# Swapping side chains on a nanobody against a bacterial HPt domain

The surface this nanobody covers is formed by two helical stretches and the short loop between them. It mixes small and hydrophobic side chains with polar ones, several of them acidic. The target is a bacterial HPt domain-containing protein, possibly just one domain of it.

Target sequence: MATRIVRVDPELKDLIPGFLNNRRQDALTIRAALAQEDMETVRILGHSMKGCGGGYGFNALSELGGILERGAQNRDSEAITNAVDELQAYLEQVEIIYD

Starting nanobody: EVQLVESGGGLVQPGRSLTLSCAASGFTGKPNYMGWYRQAPGKQRELVAAIVNGAAIYADSVKGRFTISRDNAKNSIYLQMNSLRPEDTALYYCAAFDVEKEEFYWGQGTQVTVSS

Computed backbone of the complex, before any changes:
């Protein structure tokens, strides 16, 4: 299985497990919000993920956040579903190197 | 059994403030998502504000005027609504999402009416 390697400043090591767990819960929340046709929650959570992913060195999270935000703006349920699936897969596959 | 009970609604004049409360019970843990939605007559229910994993999010239409907060000791959330406008008139619902059961829960709603 291909892995996603992310390099993170060792000073952030204690924050990363919580950060990633919050992203896993956000993915479930986004899927639930989509099922409620709540595009505004999807948009806001996507925007937040876009902004914070890069700060921890997870550029893929920022890209997926942008896709979620734009999908919500366009009310594109298929794009949102595909992005959430990819987000969950990424969070299962990511490996972190502290250097 | 999960219950969400809203309170604090009422009739207020434009420009005034109001605080909504929601008491939660019956959760096996602390839900990671709790928030406020509102629905005006003839319109779809929309997000107002939520706390997601400890962080507040707000709809653009209320940002800067409304503040959501959580009291973990009372297992409650609050919505402070300042600078109220007639377009804020709606039935306000408390909601929570249980990640383990993957279920949304809804309260019965509390009416906020902003009118001269």
């Amino acid at each position: 299985m291909a892995t996603r390697i992310v390099r993170v400043d060792p000073e952030l090591k204690d924050l990363i497990p919580g950060f990633l767990n919050n992203r896993r819960q956000d993915a479930l929340t986004i899927r639930a919000a989509l099922a409620q046709e709540d595009m505004e929650t999807v948009r806001i959570l996507g925007h937040s993920m876009k902004g914070c992913g890069g700060g921890y060195g997870f550029n893929a999270l920022s890209e997926l956040g942008g896709i979620l935000e734009r999908g919500a703006q366009n009310r594109d349920s298929e794009a949102i579903t595909n992005a959430v699936d990819e987000l969950q897969a990424y969070l299962e596959q990511v490996e972190i190197i502290y250097d | 059994e999960v219950q969400l009970v809203e309170s604090g609604g009422g009739l207020v004049q434009p420009g005034r403030s109001l605080t909504l409360s929601c008491a939660a019970s019956g959760f096996t843990g602390k839900p990671n998502y709790m928030g406020w939605y509102r629905q005006a007559p003839g319109k779809q229910r929309e997000l107002v504000a939520a706390i997601v994993n400890g962080a507040a999010i707000y709809a653009d239409s209320v940002k800067g005027r409304f503040t959501i907060s959580r009291d973990n000791a009372k297992n409650s959330i609050y919505l402070q609504m300042n600078s109220l406008r007639p377009e804020d008139t709606a039935l306000y619902y408390c909601a929570a999402f249980d990640v383990e059961k993957e279920e949304f829960y809804w309260g019965q709603g509390t009416q906020v009416t902003v009118s001269s």

Numbering runs sequentially along each chain, without an antibody scheme. All structures and binding effects here are computed, so experiments could tell a different story.

Each round makes swaps in the nanobody and compares the result with the reference, the best design so far. Swaps carry forward only when they produce a new reference.

## Round 1: What do Asn53 to Gln and Phe97 to Leu do?

Together they are predicted to destabilize the complex. In the starting design, Asn53 in CDR2 hydrogen-bonds to target Asp26, while Phe97 in CDR3 rests against target Leu28, Thr29 and Ala32. A longer amide might misplace the bond, and leucine might cover less of the helix, but the variant cannot be placed reliably enough to tell.

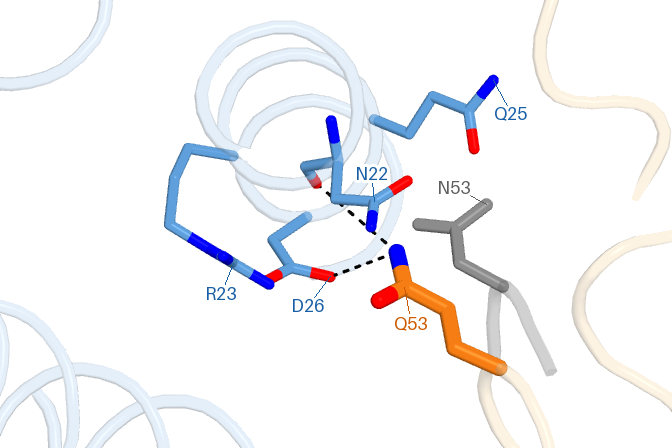
Asn53 to Gln, with the old side chain in gray, the new one in orange, and target Asn22, Arg23, Gln25 and Asp26 in blue. Only one of the repeated predictions is pictured each time, with dashes for its possible hydrogen bonds; the text goes by what most predictions agree on, which may be fewer bonds.

## Round 2: How do Tyr33 to His and Tyr58 to Phe fare?

This pair is also predicted to destabilize the complex. Tyr33 in CDR1 lies against target Thr29 and Thr41, whereas Tyr58 in CDR2 only grazes target Ile44. Histidine's smaller, more polar ring may suit the threonines less well, though the variant's binding position is uncertain and either swap could be responsible.

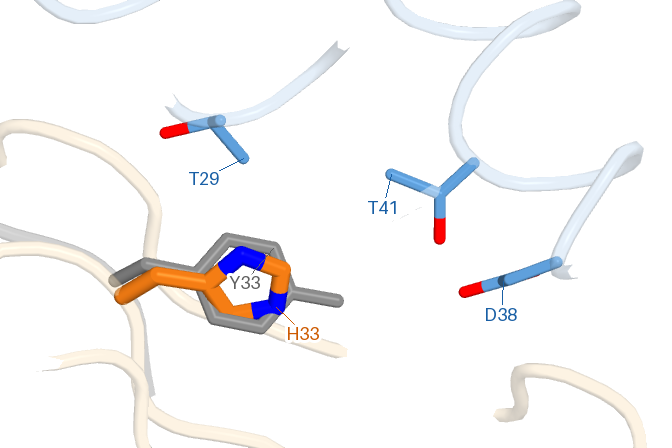
Tyr33 to His beside target Thr29, Asp38 and Thr41.

## Round 3: What about Tyr33 to His with Phe104 to Leu?

Again the prediction is a less stable complex. Phe104 in CDR3 covers target Ala32 and Gln36, so both swaps shrink an aromatic side chain at the interface. Lost packing is a plausible cause, but there is no dependable structure to confirm it.

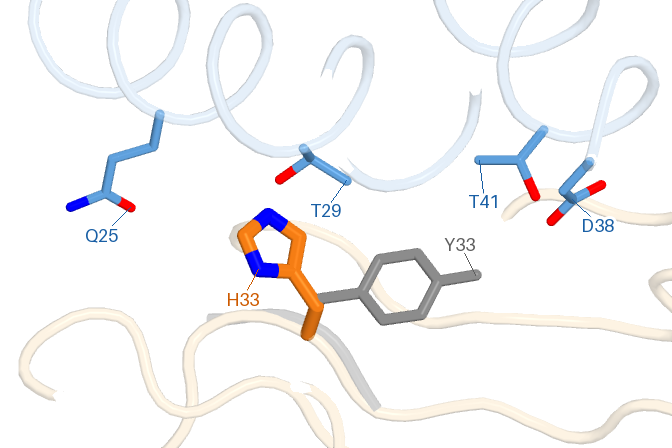
Tyr33 to His, overlaid on the reference pose, with target Gln25, Thr29, Asp38 and Thr41.

## Round 4: What happens with Ile57 to Tyr?

This swap is predicted to stabilize the complex greatly, and it joins the reference. Position 57 in CDR2 contacts target Ile44 both before and after, but a flat ring may offer that hydrophobic side chain a broader surface.

The nanobody also shifts. Its Glu102 now reaches target Leu28 and its Phe104 reaches target Ala33, while framework Tyr37 stops packing against target Asp38. Framework Asp60 loses a salt bridge with target Arg43 but escapes the like charge of target Glu40. The benefit may come from this rearrangement as well as from the ring itself.

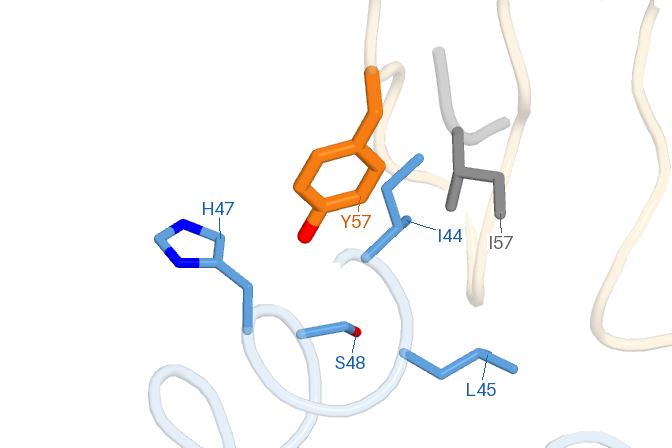
Ile57 to Tyr with target Ile44, Leu45, His47 and Ser48.

## Round 5: Where do Tyr57 to Leu, Phe97 to Thr and Phe104 to Arg lead?

The trio is predicted to destabilize the complex severely. It removes the rings covering target Ile44 and the patch of target Leu28, Thr29, Ala32 and Ala33, and no clear binding position emerges. Threonine and arginine are probably poor partners for that largely nonpolar patch, though the effects cannot be separated.

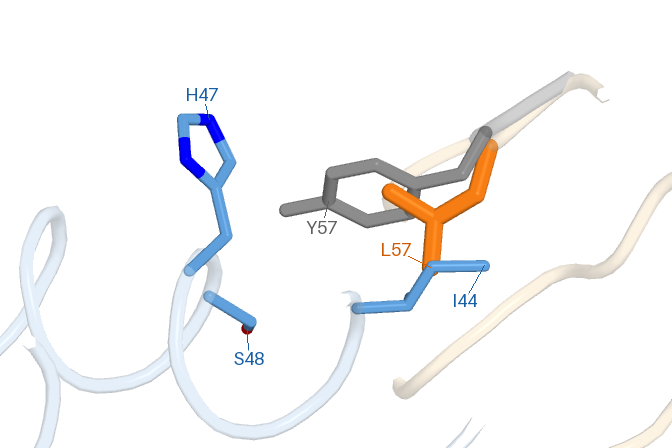
Tyr57 to Leu, overlaid on the reference pose, with target Ile44, His47 and Ser48.

## Round 6: What comes of Val52 to Ile and Val99 to Tyr?

The two swaps are predicted to destabilize the complex. Both larger side chains keep their partners: target Leu45 for position 52 in CDR2, and target Gln25 for position 99 in CDR3. The nanobody's Tyr37 and Asn53 even gain packing against target Asp38 and Asn22, respectively, so the contacts do not explain the result.

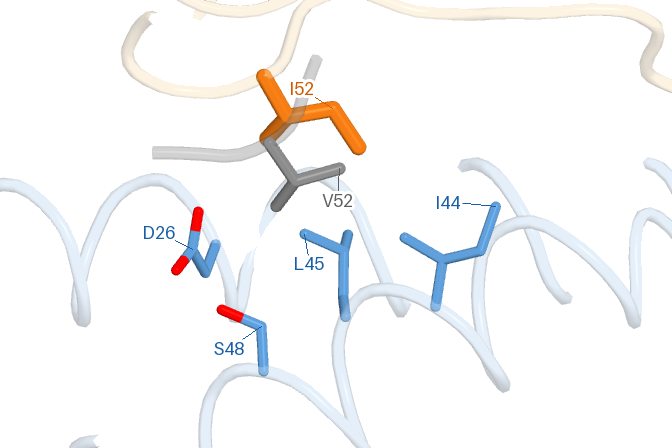
Val52 to Ile near target Asp26, Ile44, Leu45 and Ser48.

## Round 7: What does Lys30 to Ser do?

Predicted stability is essentially unchanged, and the reference keeps Lys30. Neither side chain at this CDR1 position touches the target consistently. A new contact between nanobody Asn53 and target Asn22 brings no evident benefit.

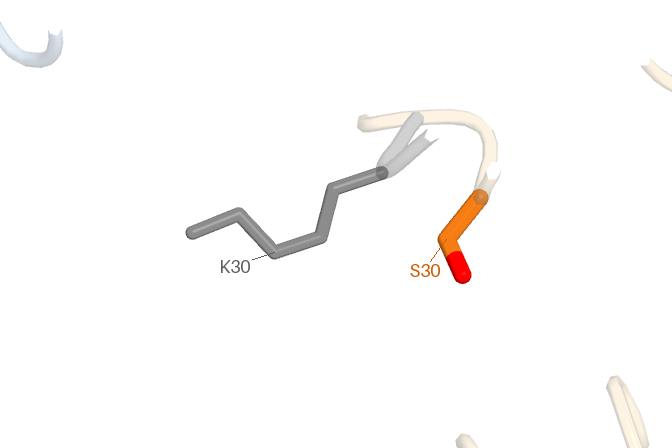
Lys30 to Ser, with no target residue close enough to draw.

## Round 8: How about Tyr33 to Phe, Val99 to Ala and Phe104 to Ser?

Strong destabilization is predicted. Tyr33 gives up the hydroxyl available for its hydrogen bond to target Thr41. The other swaps cut back side chains that meet target Gln25 and target Thr29, Ala32 and Ala33. Thinner CDR3 packing could explain the loss, but the new geometry is unresolved and no swap is isolated.

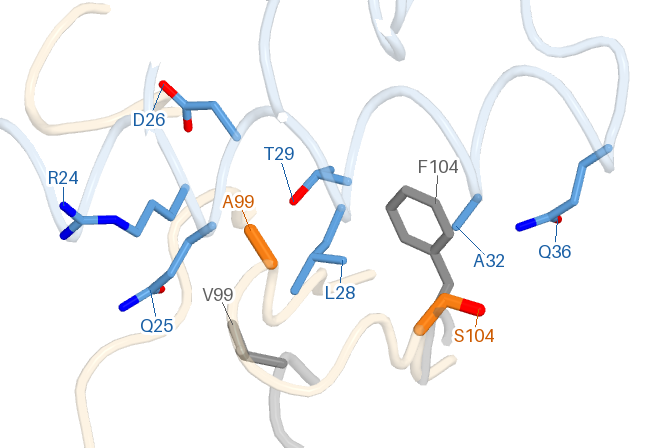
Phe104 to Ser and Val99 to Ala, overlaid on the reference pose, with target residues including Gln25, Thr29, Ala32 and Gln36.

## Round 9: What is the effect of Asn53 to Leu?

On its own, this swap is predicted to destabilize the complex sharply. Leucine is close to asparagine in size but cannot hydrogen-bond to target Asp26. Although the variant has no trustworthy placement, the result suggests that this carboxylate needs a polar partner.

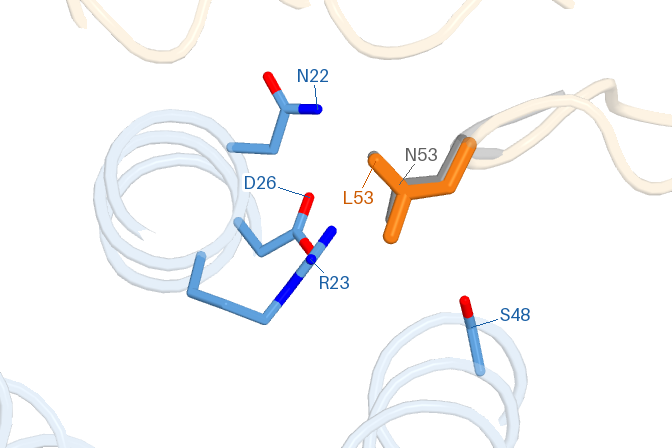
Asn53 to Leu, overlaid on the reference pose, with target Asn22, Arg23, Asp26 and Ser48.

## Round 10: How do Ala55 to Glu and Glu100 to Ser play out?

They are predicted to stabilize the complex, and both carry forward. Neither position 55 in CDR2 nor position 100 in CDR3 makes lasting contact with the target, before or after, although nanobody Tyr37 regains its packing against target Asp38. Moving a negative charge between loops might alter electrostatics or loop shape, but the contacts offer no direct explanation.

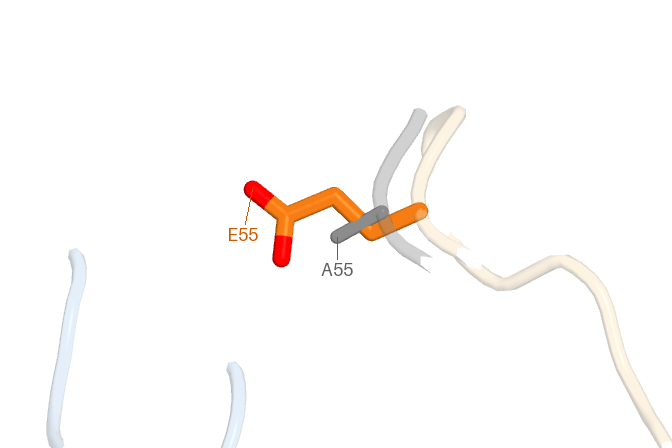
Ala55 to Glu, with no target residue near enough to show.

## Round 11: What follows from Tyr33 to Leu?

Leucine here is predicted to destabilize the complex. Tyrosine sits against target Thr29 and Thr41 and hydrogen-bonds to the latter, whereas leucine hardly reaches either. The nanobody's Glu102 and Phe104 also lose target Leu28 and Ala33, respectively.

Its Tyr57 gains packing and a hydrogen bond with target Ser48, and its Val99 meets target Leu28, but these apparently cannot make up for the ring's reach.

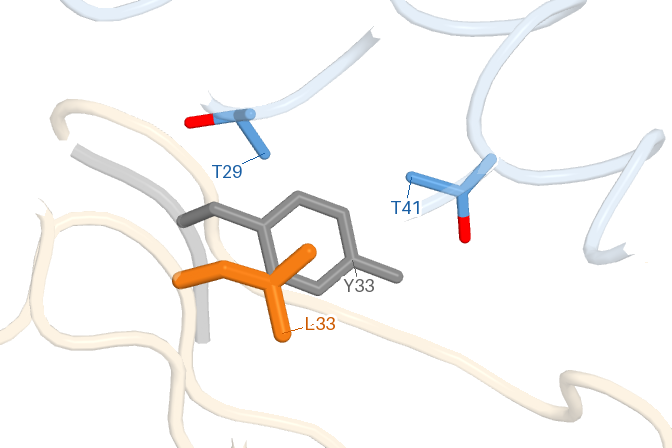
Tyr33 to Leu facing target Thr29 and Thr41.

## Round 12: What do Tyr33 to His and Asn53 to Phe bring?

The complex is predicted to become far less stable. Phenylalanine cannot keep the hydrogen bond to target Asp26, and histidine may fit target Thr29 and Thr41 poorly. Both remain inferences, since the variant settles into no convincing arrangement.

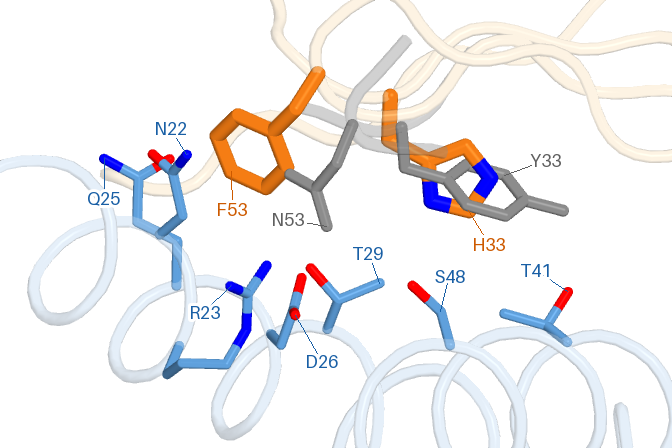
Asn53 to Phe and Tyr33 to His with target residues including Asn22, Asp26, Thr29 and Thr41.

## Round 13: How do Gly29 to Phe, Asn53 to Tyr and Glu102 to Ala fare?

This set is predicted to stabilize the complex, and all three enter the reference. Tyr53 keeps the hydrogen bond to target Asp26, adds another to the backbone of target Asn22, and lies against both residues.

Position 29 in CDR1 still has no steady partner. Ala102 only brushes target Ala32, where glutamate met target Leu28, and nanobody Val52 loosens from target Leu45. Tyrosine's pairing of a ring with a hydrogen-bond donor is an appealing explanation, but the credit belongs to the set.

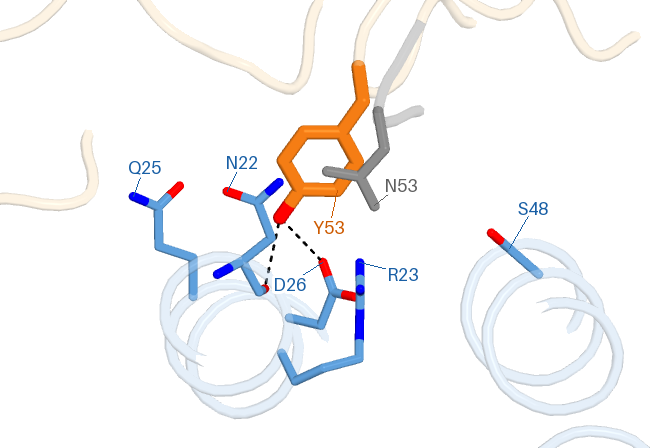
Asn53 to Tyr with target Asn22, Arg23, Gln25, Asp26 and Ser48.

## Round 14: What about Tyr57 to Asp, Val99 to Ile and Ala102 to Arg?

These swaps are predicted to destabilize the complex heavily. Aspartate puts a short, charged group where a ring covered target Ile44, a likely mismatch. The others add bulk near target Gln25 and Ala32, with consequences that the uncertain structure leaves open.

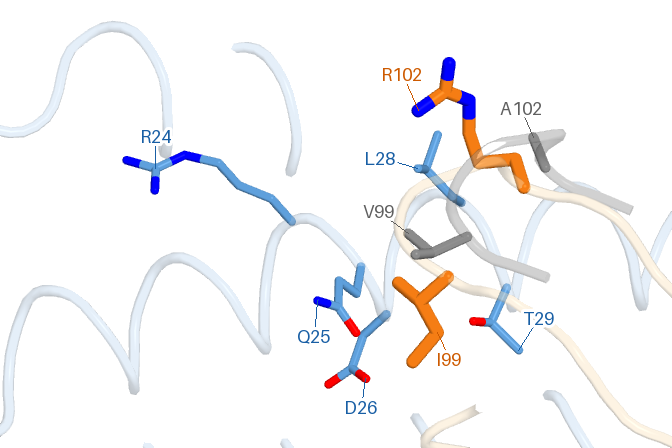
Ala102 to Arg and Val99 to Ile, overlaid on the reference pose, with target Arg24, Gln25, Asp26, Leu28 and Thr29.

## Round 15: What happens with Tyr33 to Phe, Ala56 to Pro and Glu103 to Ala?

The complex is predicted to be about as stable as before, so the reference stands. Phe33 still leans on target Thr41 without the hydrogen bond. Positions 56 and 103 have no persistent target contact in either form, and nanobody Phe104 loses target Gln36. Unless the accompanying swaps compensate, the ring at position 33 seems to matter more than its hydroxyl.

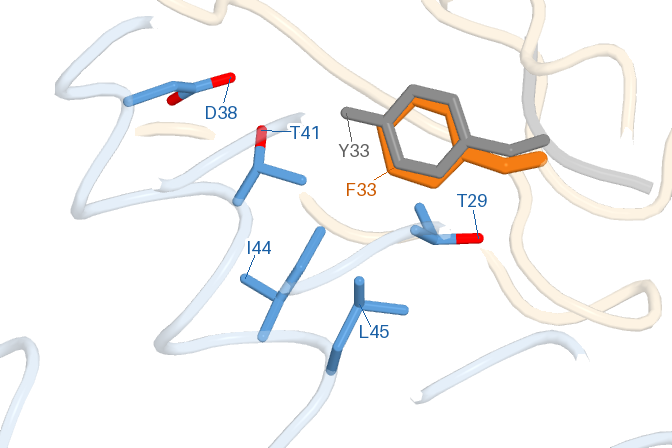
Tyr33 to Phe with target Thr29, Asp38, Thr41, Ile44 and Leu45.

## Round 16: What does Tyr57 to Glu do?

A large destabilization is predicted. Glutamate still touches target Ile44, showing that contact alone is not enough. A carboxylate probably pays a price for shedding water beside a hydrophobic side chain that offers no polar partner in return.

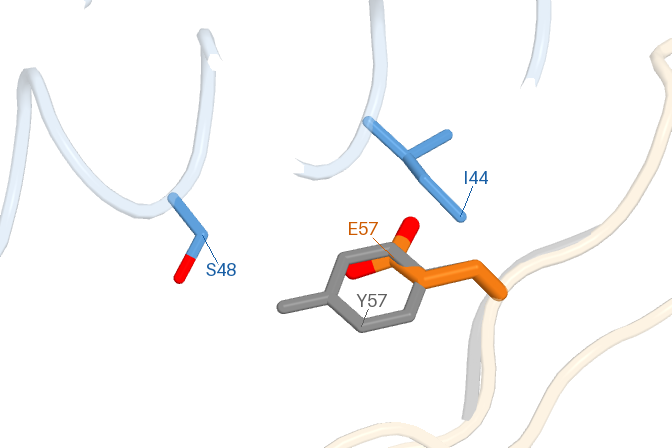
Tyr57 to Glu beside target Ile44 and Ser48.

## Round 17: Where do Val52 to Leu, Tyr57 to Asp and Phe104 to Trp lead?

The combination is predicted to destabilize the complex greatly. An acid again replaces the ring at target Ile44, which may be enough to explain it. Val52 only skims target Leu45, while Phe104 spans target Thr29, Ala32, Ala33 and Gln36. Enlarging either could cause crowding, but the variant's contacts cannot be read with confidence.

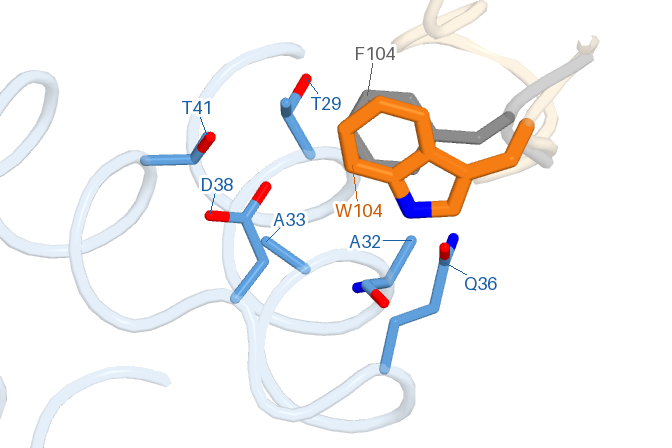
Phe104 to Trp, overlaid on the reference pose, with target residues including Thr29, Ala32, Ala33 and Gln36.

## The resulting design

The best design comes from round 13 and carries Gly29 to Phe, Asn53 to Tyr, Ala55 to Glu, Ile57 to Tyr, Glu100 to Ser and Glu102 to Ala. Its interface is confidently modelled, and its complex is predicted to be far more stable than the starting one.

Final nanobody: EVQLVESGGGLVQPGRSLTLSCAASGFTFKPNYMGWYRQAPGKQRELVAAIVYGEAYYADSVKGRFTISRDNAKNSIYLQMNSLRPEDTALYYCAAFDVSKAEFYWGQGTQVTVSS

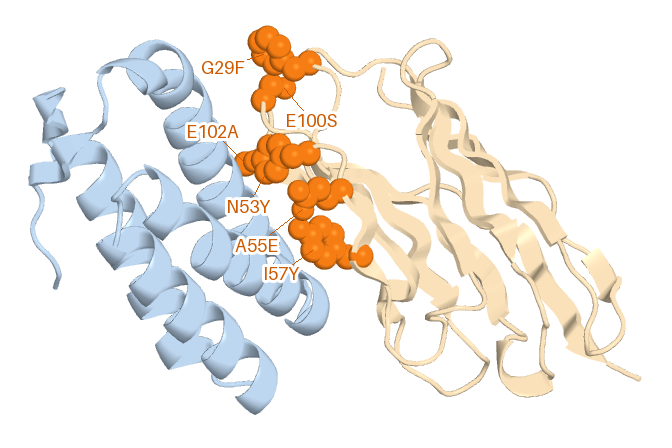
The whole final complex, with the target in pale blue, the nanobody in pale orange and side chains that differ from the start as orange spheres.

## What this target wants from a binder

The predictions favor aromatic rings laid across the helices. The clearest case is nanobody Tyr57 against target Ile44. Position 33 suits tyrosine, and apparently phenylalanine, against target Thr41. Phe97 and Phe104 cover the helical patch around target Thr29 and Ala32, although they are only ever swapped alongside other residues.

Polar contacts complete the modelled interface. Position 53 favors a well-placed donor for target Asp26, either asparagine or a tyrosine that also reaches the backbone of target Asn22. Among residues never swapped, nanobody Tyr37 hydrogen-bonds to target Asp38 and Thr41, nanobody Leu47 meets target Glu40, and nanobody Asn32 hydrogen-bonds to target Gln25.

The predictions disfavor an acid at position 57, a purely hydrophobic side chain at 53, leucine at 33, and combinations that put histidine at 33 or strip the rings from CDR3.